Mutational analysis of an antibody Fv designed against Apilactobacillus acetyl-CoA carboxylase

The Fv covered a surface of Apilactobacillus acetyl-CoA carboxylase built largely from loops, where tryptophan, histidine and tyrosine side chains lay among acidic residues and exposed backbone. All structures and effects on binding were computed with a model, and none was measured.

Target sequence: MTNEQTAQLILERALPLFKRELNVQYRFKVVLDHFDEQFNFYMIRYKPGHITRVTPLHHVRSSWIADLEEILDRINQQLKLTVVFAGFEGIKWNSKNTYIQRPKRDAS

Starting Fv: VH: QVQLVQSGAEVKKPGASVKVSCKAFGYTFTDYYMHWVRQAPGQGLEWVGWIYPRSGITRYAQKFQGRVTMTRDTSISTAYMELSRLRSDDTAVYYCARGLLTGIKSPIAYWGQGTMVTVSS VL: DIQMTQSPSSVSASVGDRVTIACQASQSISDYLNWYQQRPGKAPQLLIYKASTLQSGVPSRFSGSGSGTDFTLTINSLQPEDFATYYCQQYYFSPLTFGGGTKLEIK

Structure prediction before any mutation:
Amino acid sequence: MTNEQTAQLILERALPLFKRELNVQYRFKVVLDHFDEQFNFYMIRYKPGHITRVTPLHHVRSSWIADLEEILDRINQQLKLTVVFAGFEGIKWNSKNTYIQRPKRDAS
Amino acid sequence: QVQLVQSGAEVKKPGASVKVSCKAFGYTFTDYYMHWVRQAPGQGLEWVGWIYPRSGITRYAQKFQGRVTMTRDTSISTAYMELSRLRSDDTAVYYCARGLLTGIKSPIAYWGQGTMVTVSS
Amino acid sequence: DIQMTQSPSSVSASVGDRVTIACQASQSISDYLNWYQQRPGKAPQLLIYKASTLQSGVPSRFSGSGSGTDFTLTINSLQPEDFATYYCQQYYFSPLTFGGGTKLEIK
């Protein structure tokens, strides 16, 4: 699949998950799976007083950061959600010299 | 400047083990995958595996699975490769090498000077 | 595993010549292909990554092309320092694999 097709598939799977509900927030989550060498995309639904719902959307079988950048840019053109990153500690964007995920300073 | 400095040459007998070290300078050691690549005399390059220093997760080429162990010590920015049950066809120069960029899919760009491992009876 | 086949295995050329080296993958690797130069007794040096992107500090007489299974390294106007062995290497799937090398010799 191309990066455009991948972004479209993620959007097609994400859009039906939106429901009209008071006090509900939706976010994307992207996990870098170092073992399987892939990006795992999820939809996260937050509702106060309820368990956070995590719905898998797609496993992108590329660990190339430039592909992730393009996929996210294409998604953002159609659906602007906050993206939460996990597994990217120490990993920088290819397009700029900044960390994708902020380093954890101290153990809580 | 990124620099990788490897331990010195080793001469081993068949059946022994060898542990090669690779000390990293000039960058954040835990941010980049470290690869190991070998080259037998007069031969081409062969990928042995990688380690991600932050987590210690490893991936090995199947022909080395069960004989190679890659480790690291993040307090001294040093990666290690240990190869056990040595045989004569393990004679090679062993390189450590770092990716150009962070992340798994990154071209290998920065190489250590190499460590000659000779296995002879 | 993805096999990488280089041709020719060696080539003789003169300073100022144009040389082309071919690399073929046993299956599609998109554009995830590197080219390395190795001088005798030295570690390999990255010349080109992602099939066609020149590494910093590499002279513009080097260029790469191709995608899928067929790739080419071209050296325009050979210089004395270009006589070395050249390797292609795929990084699309683990295990990472190298071509057998092409030795470029002075004629």

Residues were numbered sequentially along each chain, not by an antibody scheme. At the start, VH Leu101, Lys105 and Pro107 joined VL Tyr32, Lys50 and Tyr91 around target Trp64. VH Tyr33 and Tyr52 lay against target His34, while VH Arg59 and VL Ser94 made polar contacts with target Glu37.

The first mutant changed VH aspartate 31 to histidine and VH threonine 102 to isoleucine, and computed binding went down sharply. VH Asp31 had rested on target Gly90 and hydrogen-bonded to target Tyr99, while VH Thr102 had touched target Ile91 and bonded to the backbone of target Lys92. The mutant could not be placed reliably, so its contacts were unknown.

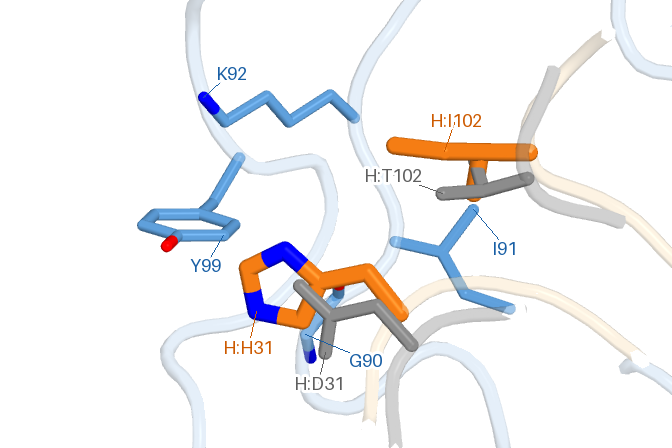
VH aspartate 31 to histidine and threonine 102 to isoleucine are shown with old side chains in gray, new ones in orange, and target Gly90, Ile91, Lys92 and Tyr99 in blue. Throughout, dashed lines are the polar contacts of just the one model drawn; the discussion ignores those that don't recur across predictions.

Mutating VH threonine 102 to asparagine and VH lysine 105 to proline also sent computed binding far down. VH Lys105 had lain along target Ser63 and Trp64. Proline restricts the backbone and may have reshaped CDR-H3, but no dependable complex emerged and neither mutation could be singled out.

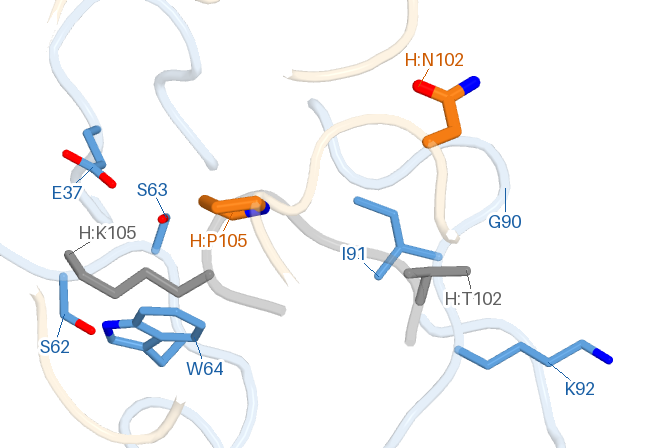
VH threonine 102 to asparagine and lysine 105 to proline are shown near target Ser63, Trp64, Ile91 and Lys92.

With VH serine 55 to arginine, computed binding went up, and this mutant became the baseline. The serine in CDR-H2 had made no stable contact, and the arginine only grazed target Glu89. A positive charge plausibly suited this acidic neighborhood, although a new hydrogen bond from VH Trp50 to target Glu37 may also have contributed.

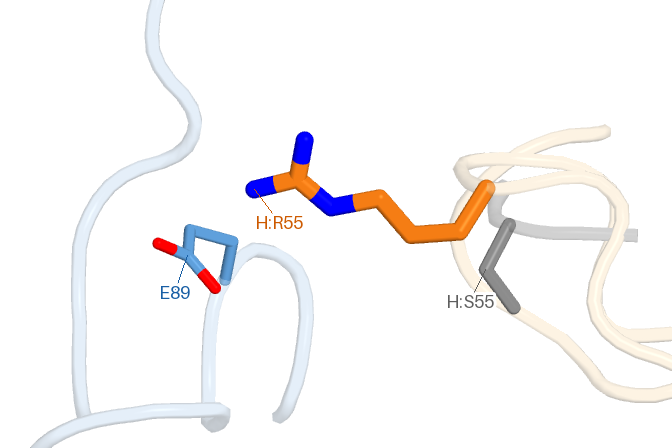
VH serine 55 to arginine is shown beside target Glu89.

VH aspartate 31 to tyrosine, paired with VL phenylalanine 93 to tryptophan, brought computed binding down steeply. In the baseline, VH Asp31 bonded to target Tyr99 and VL Phe93 leaned on target Arg61. Either larger ring might have been hard to accommodate, but the mutant's placement was too uncertain to tell.

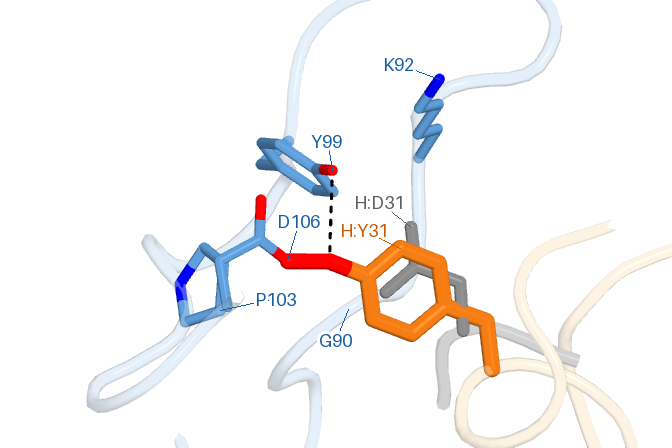
VH aspartate 31 to tyrosine is shown with target Gly90, Lys92 and Tyr99.

The single mutation of VH aspartate 31 to phenylalanine lowered computed binding. The ring still contacted target Gly90 and Tyr99 but could not keep the hydrogen bond to the latter, suggesting that packing alone was a poor substitute. Bonds from VH Trp50 to target Glu37 and from VH Arg54 to the backbone of target Glu89 also disappeared.

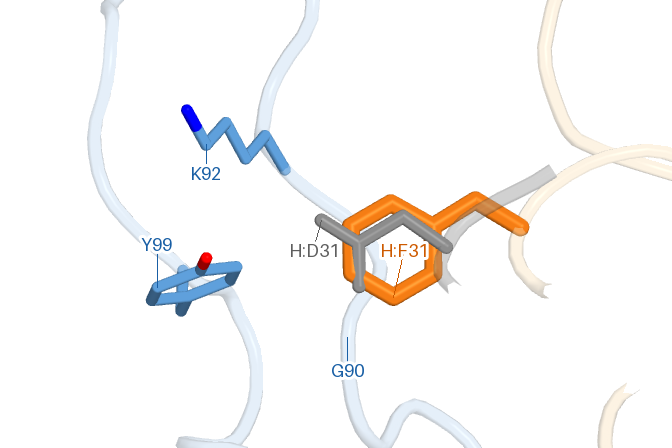
VH aspartate 31 to phenylalanine is shown with target Gly90, Lys92 and Tyr99.

When VH leucine 101 to phenylalanine was combined with VH threonine 102 to serine, computed binding went up, and both were carried forward. VH Phe101 kept the leucine's contact with target Trp64 and also reached target Asn94. VH Ser102 retained the bond to the target Lys92 backbone but left target Ile91, which VH Tyr52 now touched. The broader ring, the smaller hydroxyl side chain or both could have been responsible.

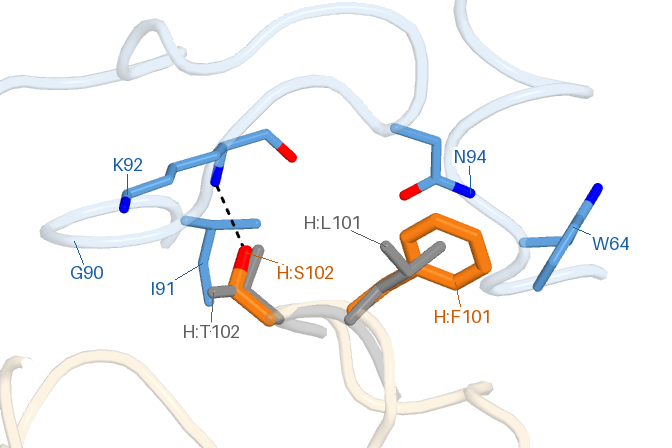
VH leucine 101 to phenylalanine and threonine 102 to serine are shown with target Trp64, Ile91, Lys92 and Asn94.

A mutant carrying VH aspartate 31 to leucine and VL serine 94 to tyrosine showed a large drop in computed binding and gave no trustworthy structure. Leucine could replace neither the aspartate's hydrogen bond to target Tyr99 nor its salt bridge, in this baseline, to target Lys92. The bulky tyrosine may also have disrupted the bond that VL Ser94 had made to target Glu37.

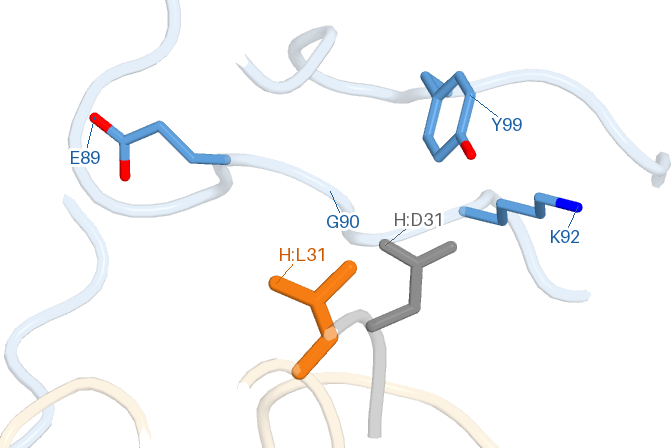
VH aspartate 31 to leucine is shown among target Glu89, Gly90, Lys92 and Tyr99.

Reverting VH phenylalanine 101 to leucine, alongside VL tyrosine 92 to aspartate and VL phenylalanine 93 to tyrosine, took computed binding down. The leucine held target Trp64 but no longer reached target Asn94. VL Tyr93 settled against target Arg61, which VL Asp92 brushed. The result was consistent with a benefit from a ring at VH 101, though it did not isolate one.

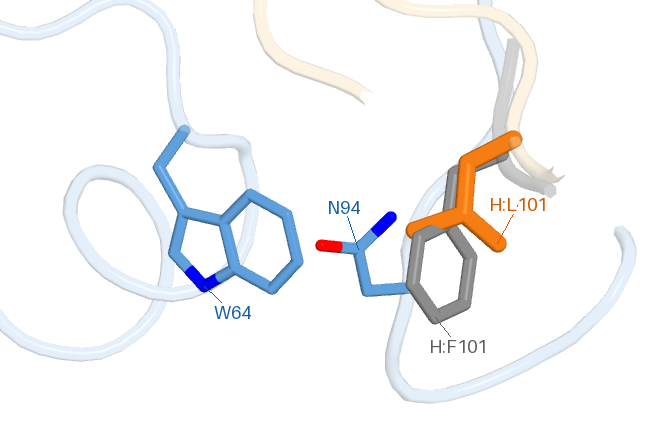
VH phenylalanine 101 to leucine is shown beside target Trp64 and Asn94.

The next mutant combined VH tyrosine 52 to phenylalanine, VH isoleucine 104 to proline and VL tyrosine 91 to phenylalanine. Computed binding went up, and all three entered the baseline. VH Phe52 stayed on target His34 and Ile91 without the tyrosine's bond to the target Glu89 backbone, and VL Phe91 stayed on target Trp64. VH Pro104 remained on target Leu32 but exchanged target His34 and Glu37 for Ser63. These contacts did not obviously explain the gain; proline may have stiffened CDR-H3 in a useful shape.

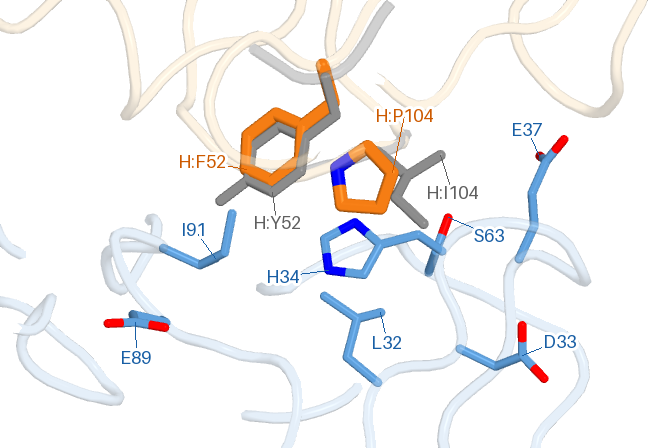
VH tyrosine 52 to phenylalanine and isoleucine 104 to proline are shown with target Leu32, His34, Ser63, Glu89 and Ile91.

VH arginine 54 to tyrosine with VH phenylalanine 101 to tyrosine left computed binding about level, and the baseline was retained. Like the arginine, VH Tyr54 lay against target Glu89 and Pro103, but it bonded to the target backbone at Lys104 instead of Glu89. VH Tyr101 reproduced the phenylalanine's contacts.

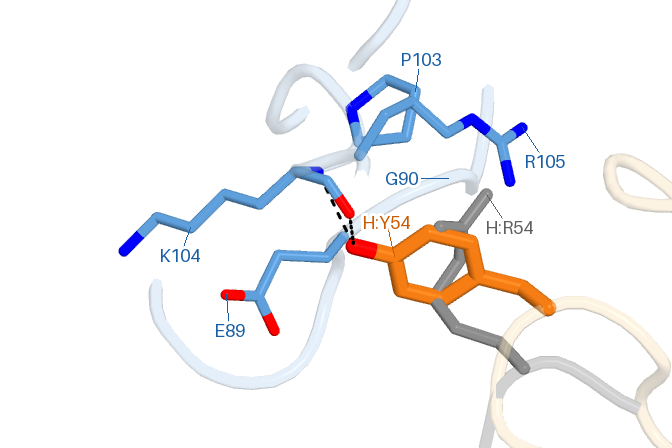
VH arginine 54 to tyrosine is shown near target Glu89, Pro103 and Lys104.

On changing VH arginine 54 to lysine, computed binding went down. Lysine still touched target Glu89 but lost the backbone hydrogen bond and the contact with target Pro103. Charge alone therefore seemed insufficient, whereas arginine and tyrosine both offered a flat group that could pack and bond to backbone.

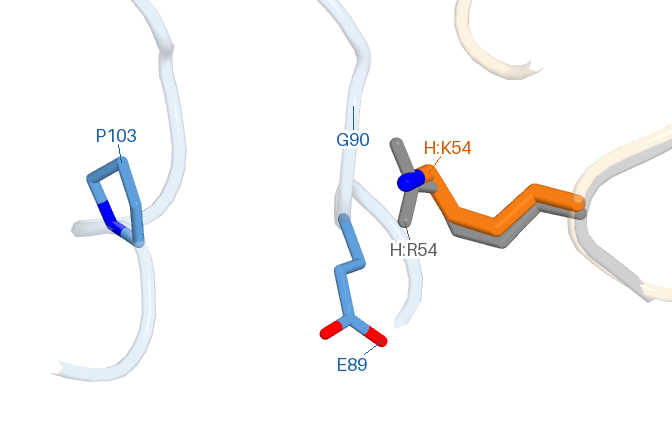
VH arginine 54 to lysine is shown near target Glu89, Gly90 and Pro103.

Together, VH phenylalanine 52 to glutamine, VH serine 102 to valine and VL tyrosine 32 to methionine drove computed binding far down. No reliable arrangement was obtained. The mutations removed a ring from target His34 and Ile91, a hydroxyl from beside target Lys92, and a tyrosine that had engaged target Trp64 and Asp67. Any of these losses could have mattered.

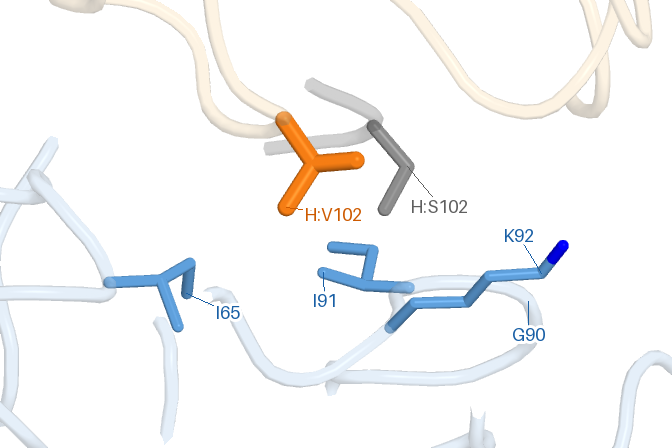
VH serine 102 to valine is shown with target Ile65, Gly90, Ile91 and Lys92.

For VH tyrosine 33 to asparagine plus VL tyrosine 32 to valine, computed binding went down. VH Tyr33 had both touched and hydrogen-bonded to target His34, and VL Tyr32 had rested on target Trp64 while bonding to target Asp67. Neither replacement maintained a contact, probably because both were too short. VH Phe52 also lost target His34, and VL Phe91 lost target Trp64.

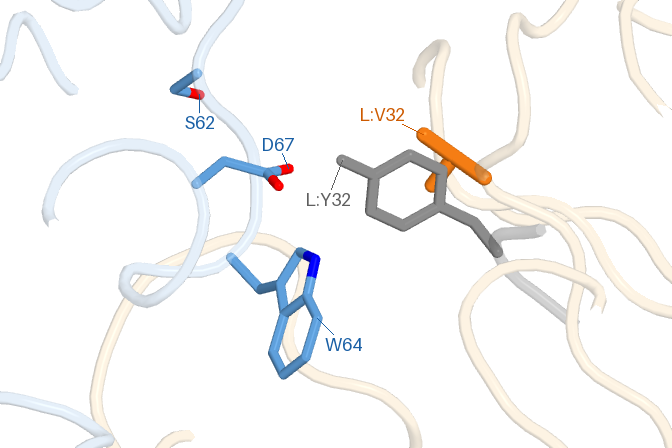
VL tyrosine 32 to valine is shown beside target Ser62, Trp64 and Asp67.

Changing VH glycine 103 to glutamine and VH serine 106 to arginine lowered computed binding greatly. Both original residues had only skimmed the target, whereas VH Gln103 bonded to the target Ile65 backbone and VH Arg106 pressed on target Trp64. However, packing was lost between VH Asp31 and target Tyr99, VH Phe101 and target Asn94, and VH Lys105 and target Trp64. The added bulk may have displaced these established contacts.

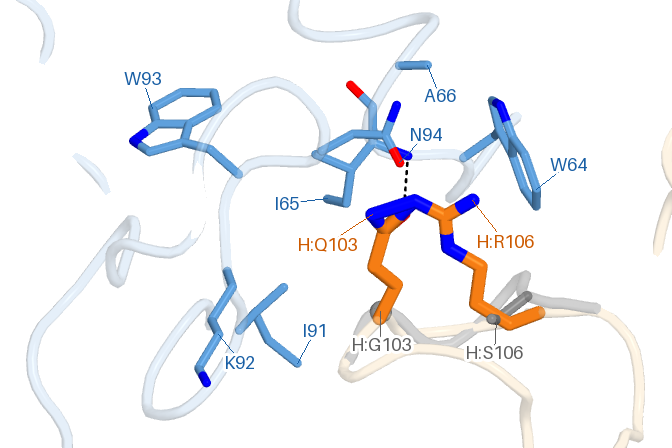
VH glycine 103 to glutamine and serine 106 to arginine are shown with target Trp64, Ile65, Ile91 and Asn94.

With VH aspartate 31 to glutamate and VH serine 106 to histidine, computed binding again went far down. VH Glu31 kept the bond to target Tyr99 and formed a salt bridge with target Lys92, while VH His106 lay against target Trp64 and Ile65. These apparently favorable contacts did not account for the decline.

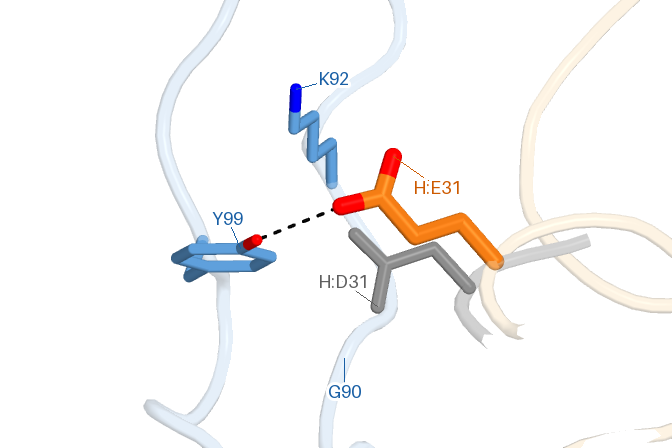
VH aspartate 31 to glutamate is shown with target Gly90, Lys92 and Tyr99.

VL tyrosine 92 to aspartate and VL phenylalanine 93 to arginine moved computed binding up, and both were kept. Neither CDR-L3 position held a persistent target contact before or after, so any explanation, such as altered loop shape or charge, remained speculative.

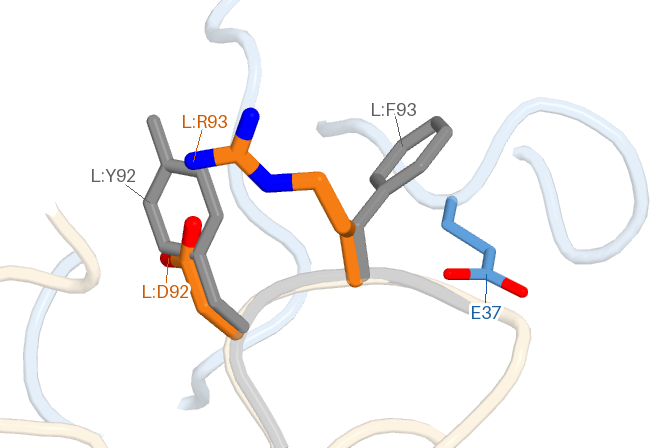
VL tyrosine 92 to aspartate and phenylalanine 93 to arginine are shown with target Glu37.

This mutant was the best design overall, with computed binding far above the start and a confidently predicted interface. It carried VH Phe52, Arg55, Phe101, Ser102 and Pro104, and VL Phe91, Asp92 and Arg93. In its modelled complex, VH Arg55 hydrogen-bonded to target His34.

Final Fv: VH: QVQLVQSGAEVKKPGASVKVSCKAFGYTFTDYYMHWVRQAPGQGLEWVGWIFPRRGITRYAQKFQGRVTMTRDTSISTAYMELSRLRSDDTAVYYCARGLFSGPKSPIAYWGQGTMVTVSS VL: DIQMTQSPSSVSASVGDRVTIACQASQSISDYLNWYQQRPGKAPQLLIYKASTLQSGVPSRFSGSGSGTDFTLTINSLQPEDFATYYCQQFDRSPLTFGGGTKLEIK

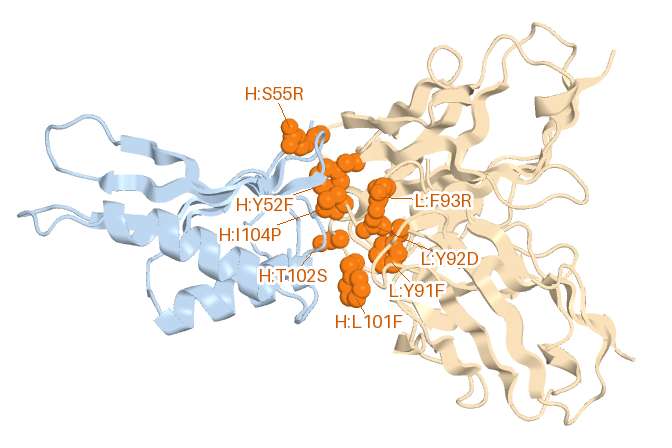
The whole final complex is shown with the target in pale blue, the Fv in pale orange and side chains that differ from the start as orange spheres.

Overall, the predictions favored enclosing target Trp64 with aromatic rings at VH 101, VL 32 and VL 91, and covering target His34 with tyrosine at VH 33, phenylalanine at VH 52 and arginine at VH 55. Around these, they favored specific polar partners: VH Asp31 for target Tyr99, a small hydroxyl side chain at VH 102 for the target Lys92 backbone, and arginine or possibly tyrosine at VH 54 near target Glu89. VH Arg59 and VL Ser94 served target Glu37, and VH Pro104 fitted against target Leu32 and Ser63. The predictions disfavored replacing VH Asp31, placing lysine at VH 54, shortening the tyrosines at VH 33 and VL 32, removing the hydroxyl at VH 102, and enlarging VH 103 or 106, although most of these cautions came from combined mutations.